Editing an antibody Fv against a Bacteroidota Hpt domain-containing protein

Target sequence: MEINYKLYRIREMAEGDEDFVKELVSAFLQEIPEDMFHLKEAVLEFNNTQIKYYAHKMKPTIDLFETGLLEDIIELEKMGNSTGNNSEIQTIFLKVITQLELVIAEMKLDFNIA

Starting design: VH: EVQLVQSGPELKKPGASVKVSCKASGYTFTKNHMNWVRQAPGQGLEWMGWINTGKGKPTYADDFKGRFVFSLDTSVSTAYLQISSLKAEDTAVYYCERYYGFDNWGQGTLVTVSS VL: DIQVTQSPSSLSASVGDRVTITCITSTDGIKLFNWYQQKPGKVPKLLISGKNTLQPGVPSRFSGSGSGTDFTLTISSLQPEDVATYYCLQRLAKVSTFGQGTKVEIK

Structures and binding outcomes alike were computed, and nothing was measured. HC and LC denote the antibody's heavy and light chains, each numbered sequentially; residues without either label belong to the target.

The starting design sat across a largely helical surface and a short loop. HC His33 and HC Asn52 hydrogen-bonded to the loop around Glu15, while HC Tyr99 and HC Tyr100 rested on Phe20. LC Leu32 covered Phe20, Glu23 and Leu24, and LC Ile30 lay against Ala27, Phe28, Thr61 and Phe65. This design was the first parent sequence, and any design predicted to improve on its parent replaced it.

1. LC G29D changed a CDR-L1 glycine that grazed Pro60 and Thr61. With this edit, predicted binding came out far weaker than for the parent sequence. No reliable pose emerged. The loop may have needed glycine's small size or backbone freedom.

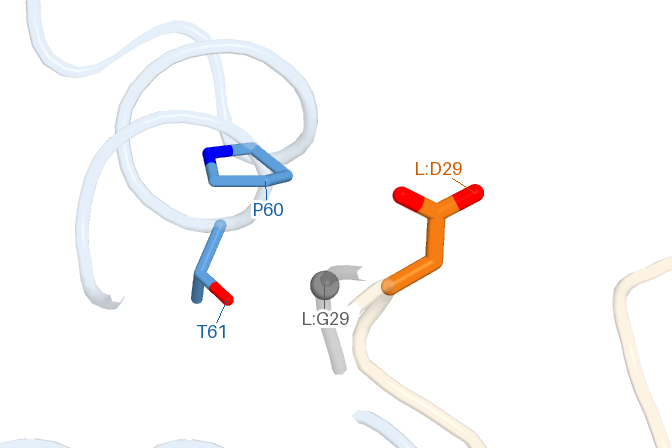
LC G29D is shown near Pro60 and Thr61, with the old side chain gray, the new one orange and target residues blue. Throughout, dashed lines are the polar contacts of just the one model drawn; some don't hold up in repeat predictions, and the text doesn't count them.

2. LC L32N replaced the CDR-L1 leucine lying against Phe20, Glu23 and Leu24. Predicted affinity declined steeply from the parent sequence. The complex could not be placed with confidence, plausibly because a polar amide made a poor cover for two hydrophobic side chains.

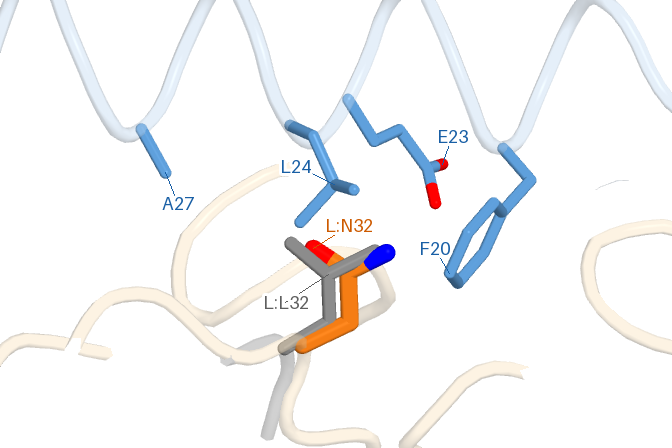
LC L32N is shown with Phe20, Glu23, Leu24 and Ala27.

3. LC G50R altered a CDR-L2 glycine that only brushed Glu23. In this variant, the modelled interaction was strengthened, and it became the parent sequence. The arginine formed a salt bridge with Glu23, leaned on Ser26 and hydrogen-bonded through its backbone to Gln30. HC His33 also gained a backbone bond to Asp17. A long, positive side chain probably filled unused space beside an acidic helix.

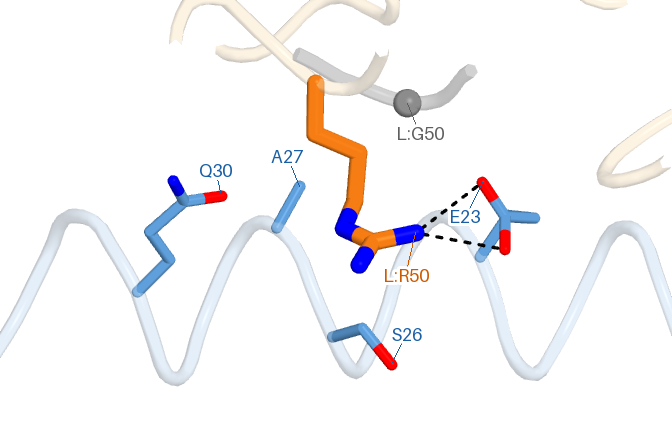
LC G50R is shown with Glu23, Ser26, Ala27 and Gln30.

4. HC H33D + HC N52K + LC K51H changed two residues hydrogen-bonded to the Ala14 to Asp17 stretch, and a lysine paired with Glu31. The design was predicted to bind far more loosely than the parent sequence and had no dependable pose. Aspartate beside an acidic loop might have been repelled, but the three effects could not be separated.

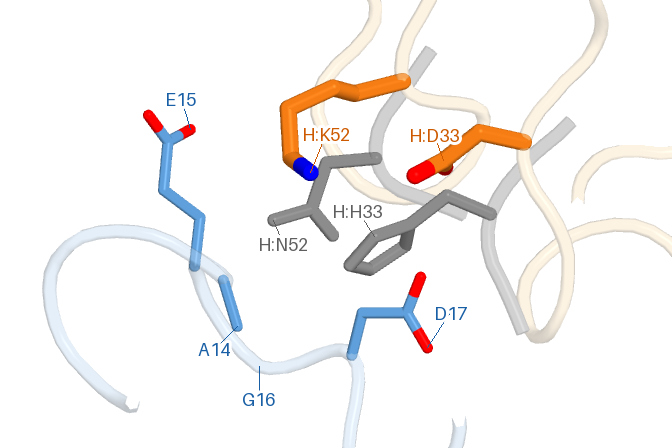
HC H33D + HC N52K are shown with Ala14, Glu15, Gly16 and Asp17.

5. LC I30H exchanged the isoleucine that contacted Ala27, Phe28, Thr61 and Phe65. The predicted effect on binding was unfavorable. Histidine kept those neighbors, reached Leu24 and Leu64, and hydrogen-bonded to Thr61 and the Leu24 backbone, while HC His33 lost its bond to Asp17. The contacts alone did not explain the decline; burying a polar ring in a greasy patch may have cost more than the bonds repaid.

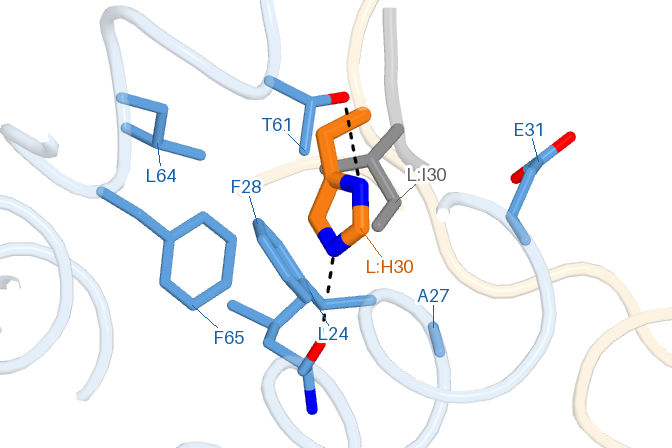
LC I30H is shown among Leu24, Ala27, Phe28, Thr61, Leu64 and Phe65.

6. HC N52Q lengthened the CDR-H2 asparagine that hydrogen-bonded to Glu15, including its backbone. Computed binding came out much weaker than for the parent sequence, and the pose became uncertain. Glutamine offers the same amide one carbon farther out, so exact reach probably mattered.

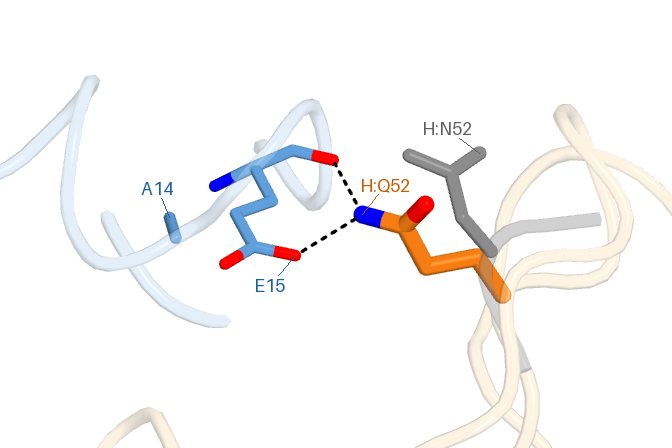
HC N52Q is shown beside Ala14 and Glu15.

7. LC G29R returned to the glycine skirting Pro60 and Thr61. Predicted affinity fell sharply from the parent sequence, with no trustworthy pose. Both charges had now fared badly here, which suggested a limit of space or loop shape.

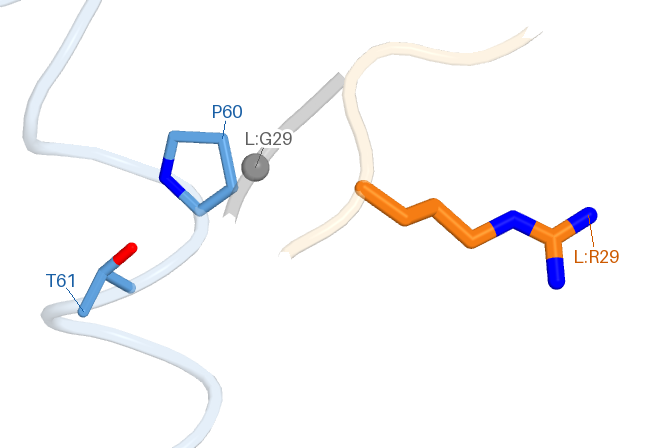
LC G29R, laid onto the earlier design's pose, is shown near Pro60 and Thr61.

8. LC K51R swapped the CDR-L2 lysine that formed a salt bridge with Glu31. The modelled interaction was strengthened, and the edit was carried forward. Arginine lay along Glu31 and paired with Glu34, so its longer reach likely let it use both. LC Ile30 traded contact with Phe65 for Glu31, and LC Asn52 lost its hydrogen bond to Gln30.

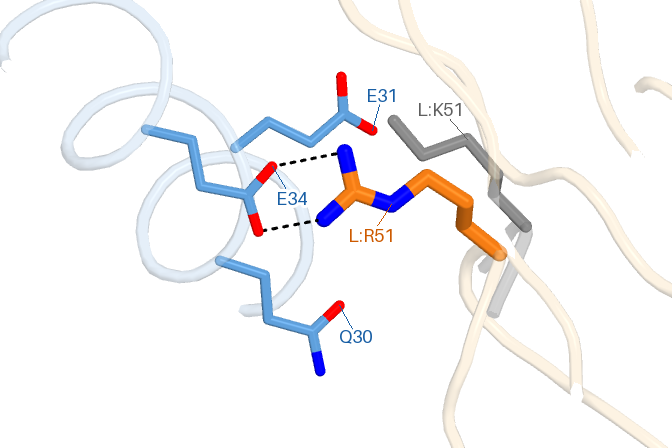
LC K51R is shown with Gln30, Glu31 and Glu34.

9. HC H33S + HC G101A + LC R51Y changed the histidine bonded to the Ala14 and Glu15 backbone, a CDR-H3 glycine grazing Glu23, and the arginine paired with Glu34. Binding was expected to be much looser than for the parent sequence. No convincing pose was found. Removing two polar anchors could have been responsible, though no edit was isolated.

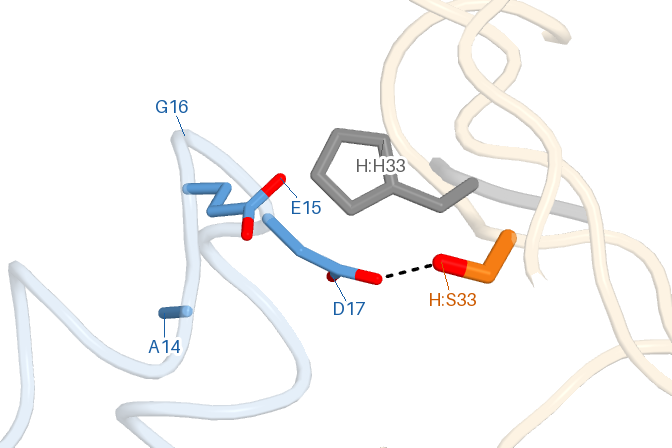
HC H33S is shown with Ala14, Glu15, Gly16 and Asp17.

10. HC Y100P + LC G29P + LC N52Y replaced a tyrosine resting on Phe20, the glycine near Pro60, and an asparagine just reaching Gln30 and Glu34. The prediction was strongly unfavorable, and the pose was unresolved. Proline restricts the backbone and could have distorted either loop, but the cause remained open.

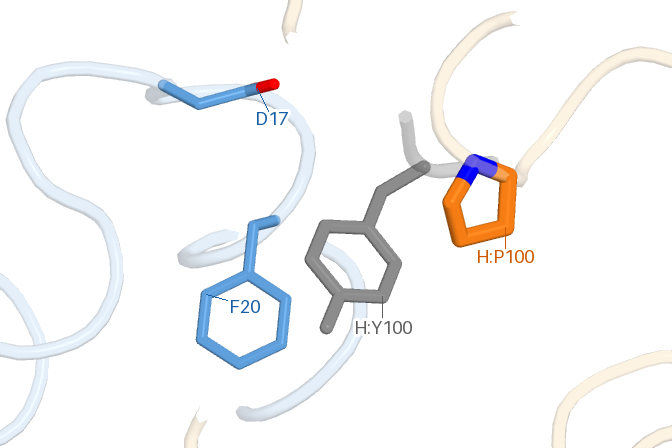
HC Y100P, laid onto the earlier design's pose, is shown with Asp17 and Phe20.

11. HC H33R + HC M34L + LC A93P changed the histidine at Ala14 and Glu15, a methionine with no lasting target contact, and a CDR-L3 alanine touching Met13. Predicted binding came out stronger than for the parent sequence, and all three edits were kept. HC Arg33 formed a salt bridge and a backbone hydrogen bond with Asp17 and lay on Phe20. LC Pro93 spanned Met13, Phe20 and Leu24, while HC Leu34 still made no steady contact. Among nearby rearrangements, HC Tyr99 gained a hydrogen bond to Glu23, and LC Arg91 met Phe20. Charge pairing and fuller hydrophobic cover were both plausible contributors, but neither was tested alone.

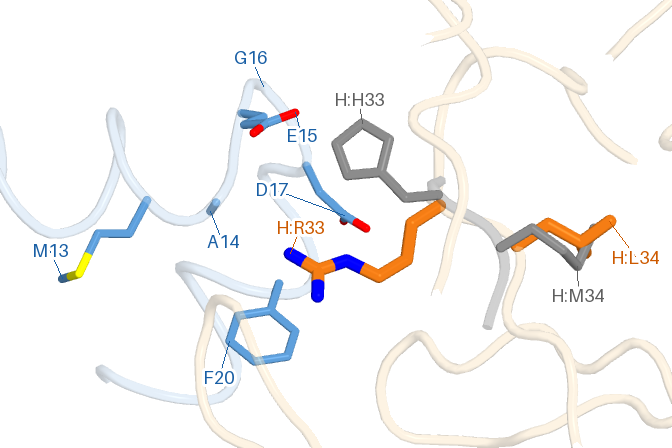
HC H33R + HC M34L are shown with the Met13 to Asp17 stretch and Phe20.

12. HC Y99F removed the hydroxyl from the CDR-H3 tyrosine that pressed against Glu23 and hydrogen-bonded to it. Predicted affinity declined from the parent sequence. Phenylalanine scarcely reached Glu23, suggesting that the hydroxyl had secured this contact.

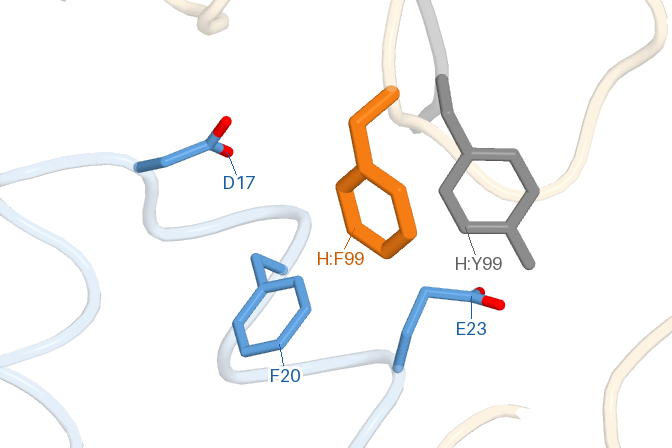
HC Y99F is shown with Asp17, Phe20 and Glu23.

13. HC R33W + LC L32I + LC T53I replaced the arginine paired with Asp17, the leucine over Phe20 and Leu24, and a threonine hydrogen-bonded to Gln30. The modelled interaction was greatly weakened, leaving no credible pose. Lost polar partners or isoleucine's different branching might each have contributed.

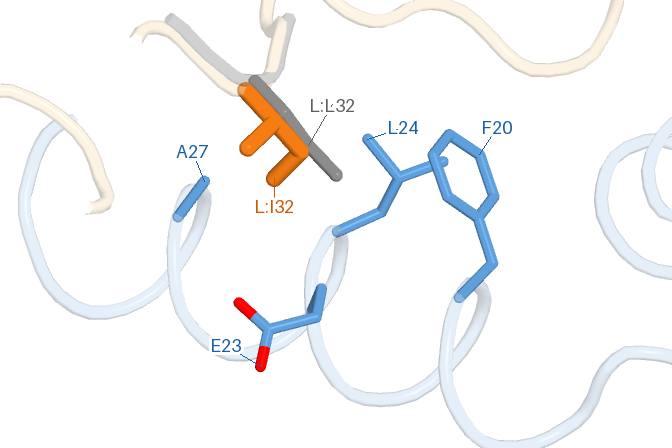
LC L32I is shown with Phe20, Glu23, Leu24 and Ala27.

14. HC W50N + HC K57Y + LC K94M changed three residues surrounding Glu15: a tryptophan lying against it and two lysines forming salt bridges with it. Binding was predicted to be far looser than for the parent sequence. Neither new HC residue held a steady contact, and LC Met94 touched Glu15 without a charge to offer. Hydrogen bonds from HC Asn52 to the Glu15 backbone and from HC Tyr99 to Glu23 also disappeared. Dismantling the group around Glu15 probably drove the loss, though each edit's share was unknown.

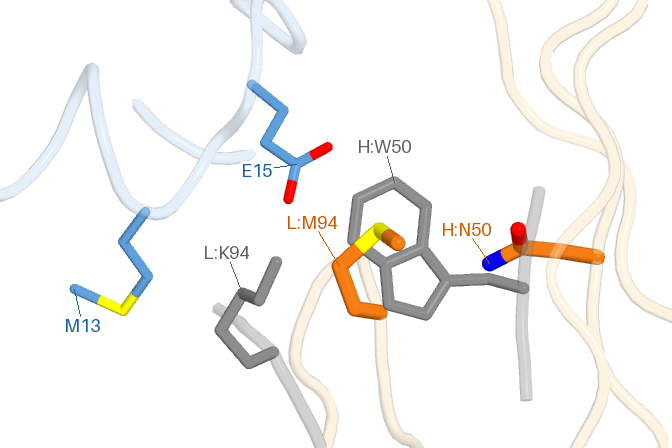
LC K94M + HC W50N are shown with Met13 and Glu15.

15. LC R50P replaced the arginine that paired with Glu23 and ran along Ser26 and Ala27. The predicted effect was unfavorable. Proline retained only Ser26. Like the original glycine, it lacked the charge and reach that apparently suited Glu23.

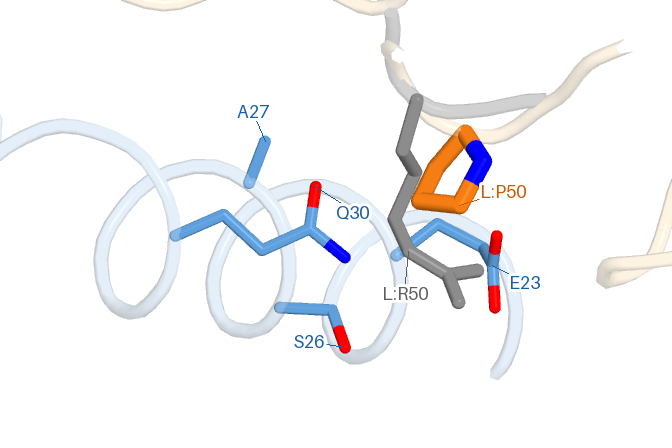
LC R50P is shown with Glu23, Ser26, Ala27 and Gln30.

The best overall was design 11, carrying HC H33R + HC M34L + LC G50R + LC K51R + LC A93P. It had a confidently modelled interface and was predicted to bind far better than the starting design.

Final design: VH: EVQLVQSGPELKKPGASVKVSCKASGYTFTKNRLNWVRQAPGQGLEWMGWINTGKGKPTYADDFKGRFVFSLDTSVSTAYLQISSLKAEDTAVYYCERYYGFDNWGQGTLVTVSS VL: DIQVTQSPSSLSASVGDRVTITCITSTDGIKLFNWYQQKPGKVPKLLISRRNTLQPGVPSRFSGSGSGTDFTLTISSLQPEDVATYYCLQRLPKVSTFGQGTKVEIK

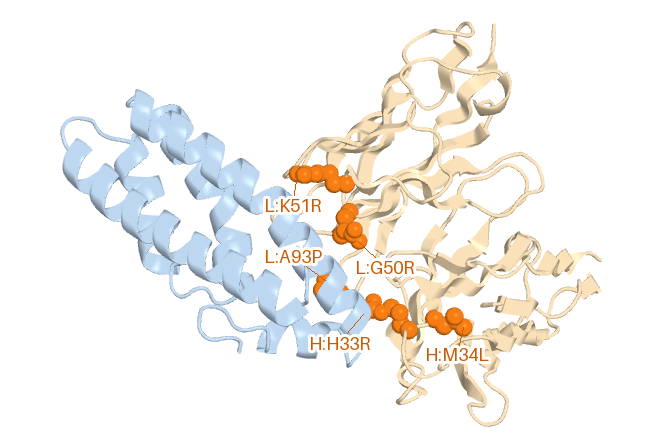
The whole final complex is shown with the target pale blue, the binder pale orange and side chains that differ from the start as orange spheres.

Against this target, the predictions favored positive side chains facing acidic residues, arranged around a hydrophobic center. Arginine suited LC 50 opposite Glu23 and LC 51 opposite Glu34. Support for HC Arg33 at Asp17, and for HC Lys57, LC Lys94 and HC Trp50 around Glu15, came from combined edits. The center was best served by nonpolar residues: LC Leu32 over Phe20 and Leu24, LC Ile30 by Ala27 and Phe28, and probably LC Pro93 near Met13. Hydrogen bonding favored the short amide of HC Asn52 and the hydroxyl of HC Tyr99. The predictions argued against replacing LC Gly29, putting polar side chains at LC 30 or LC 32, lengthening HC Asn52, or stripping the acidic residues of their partners.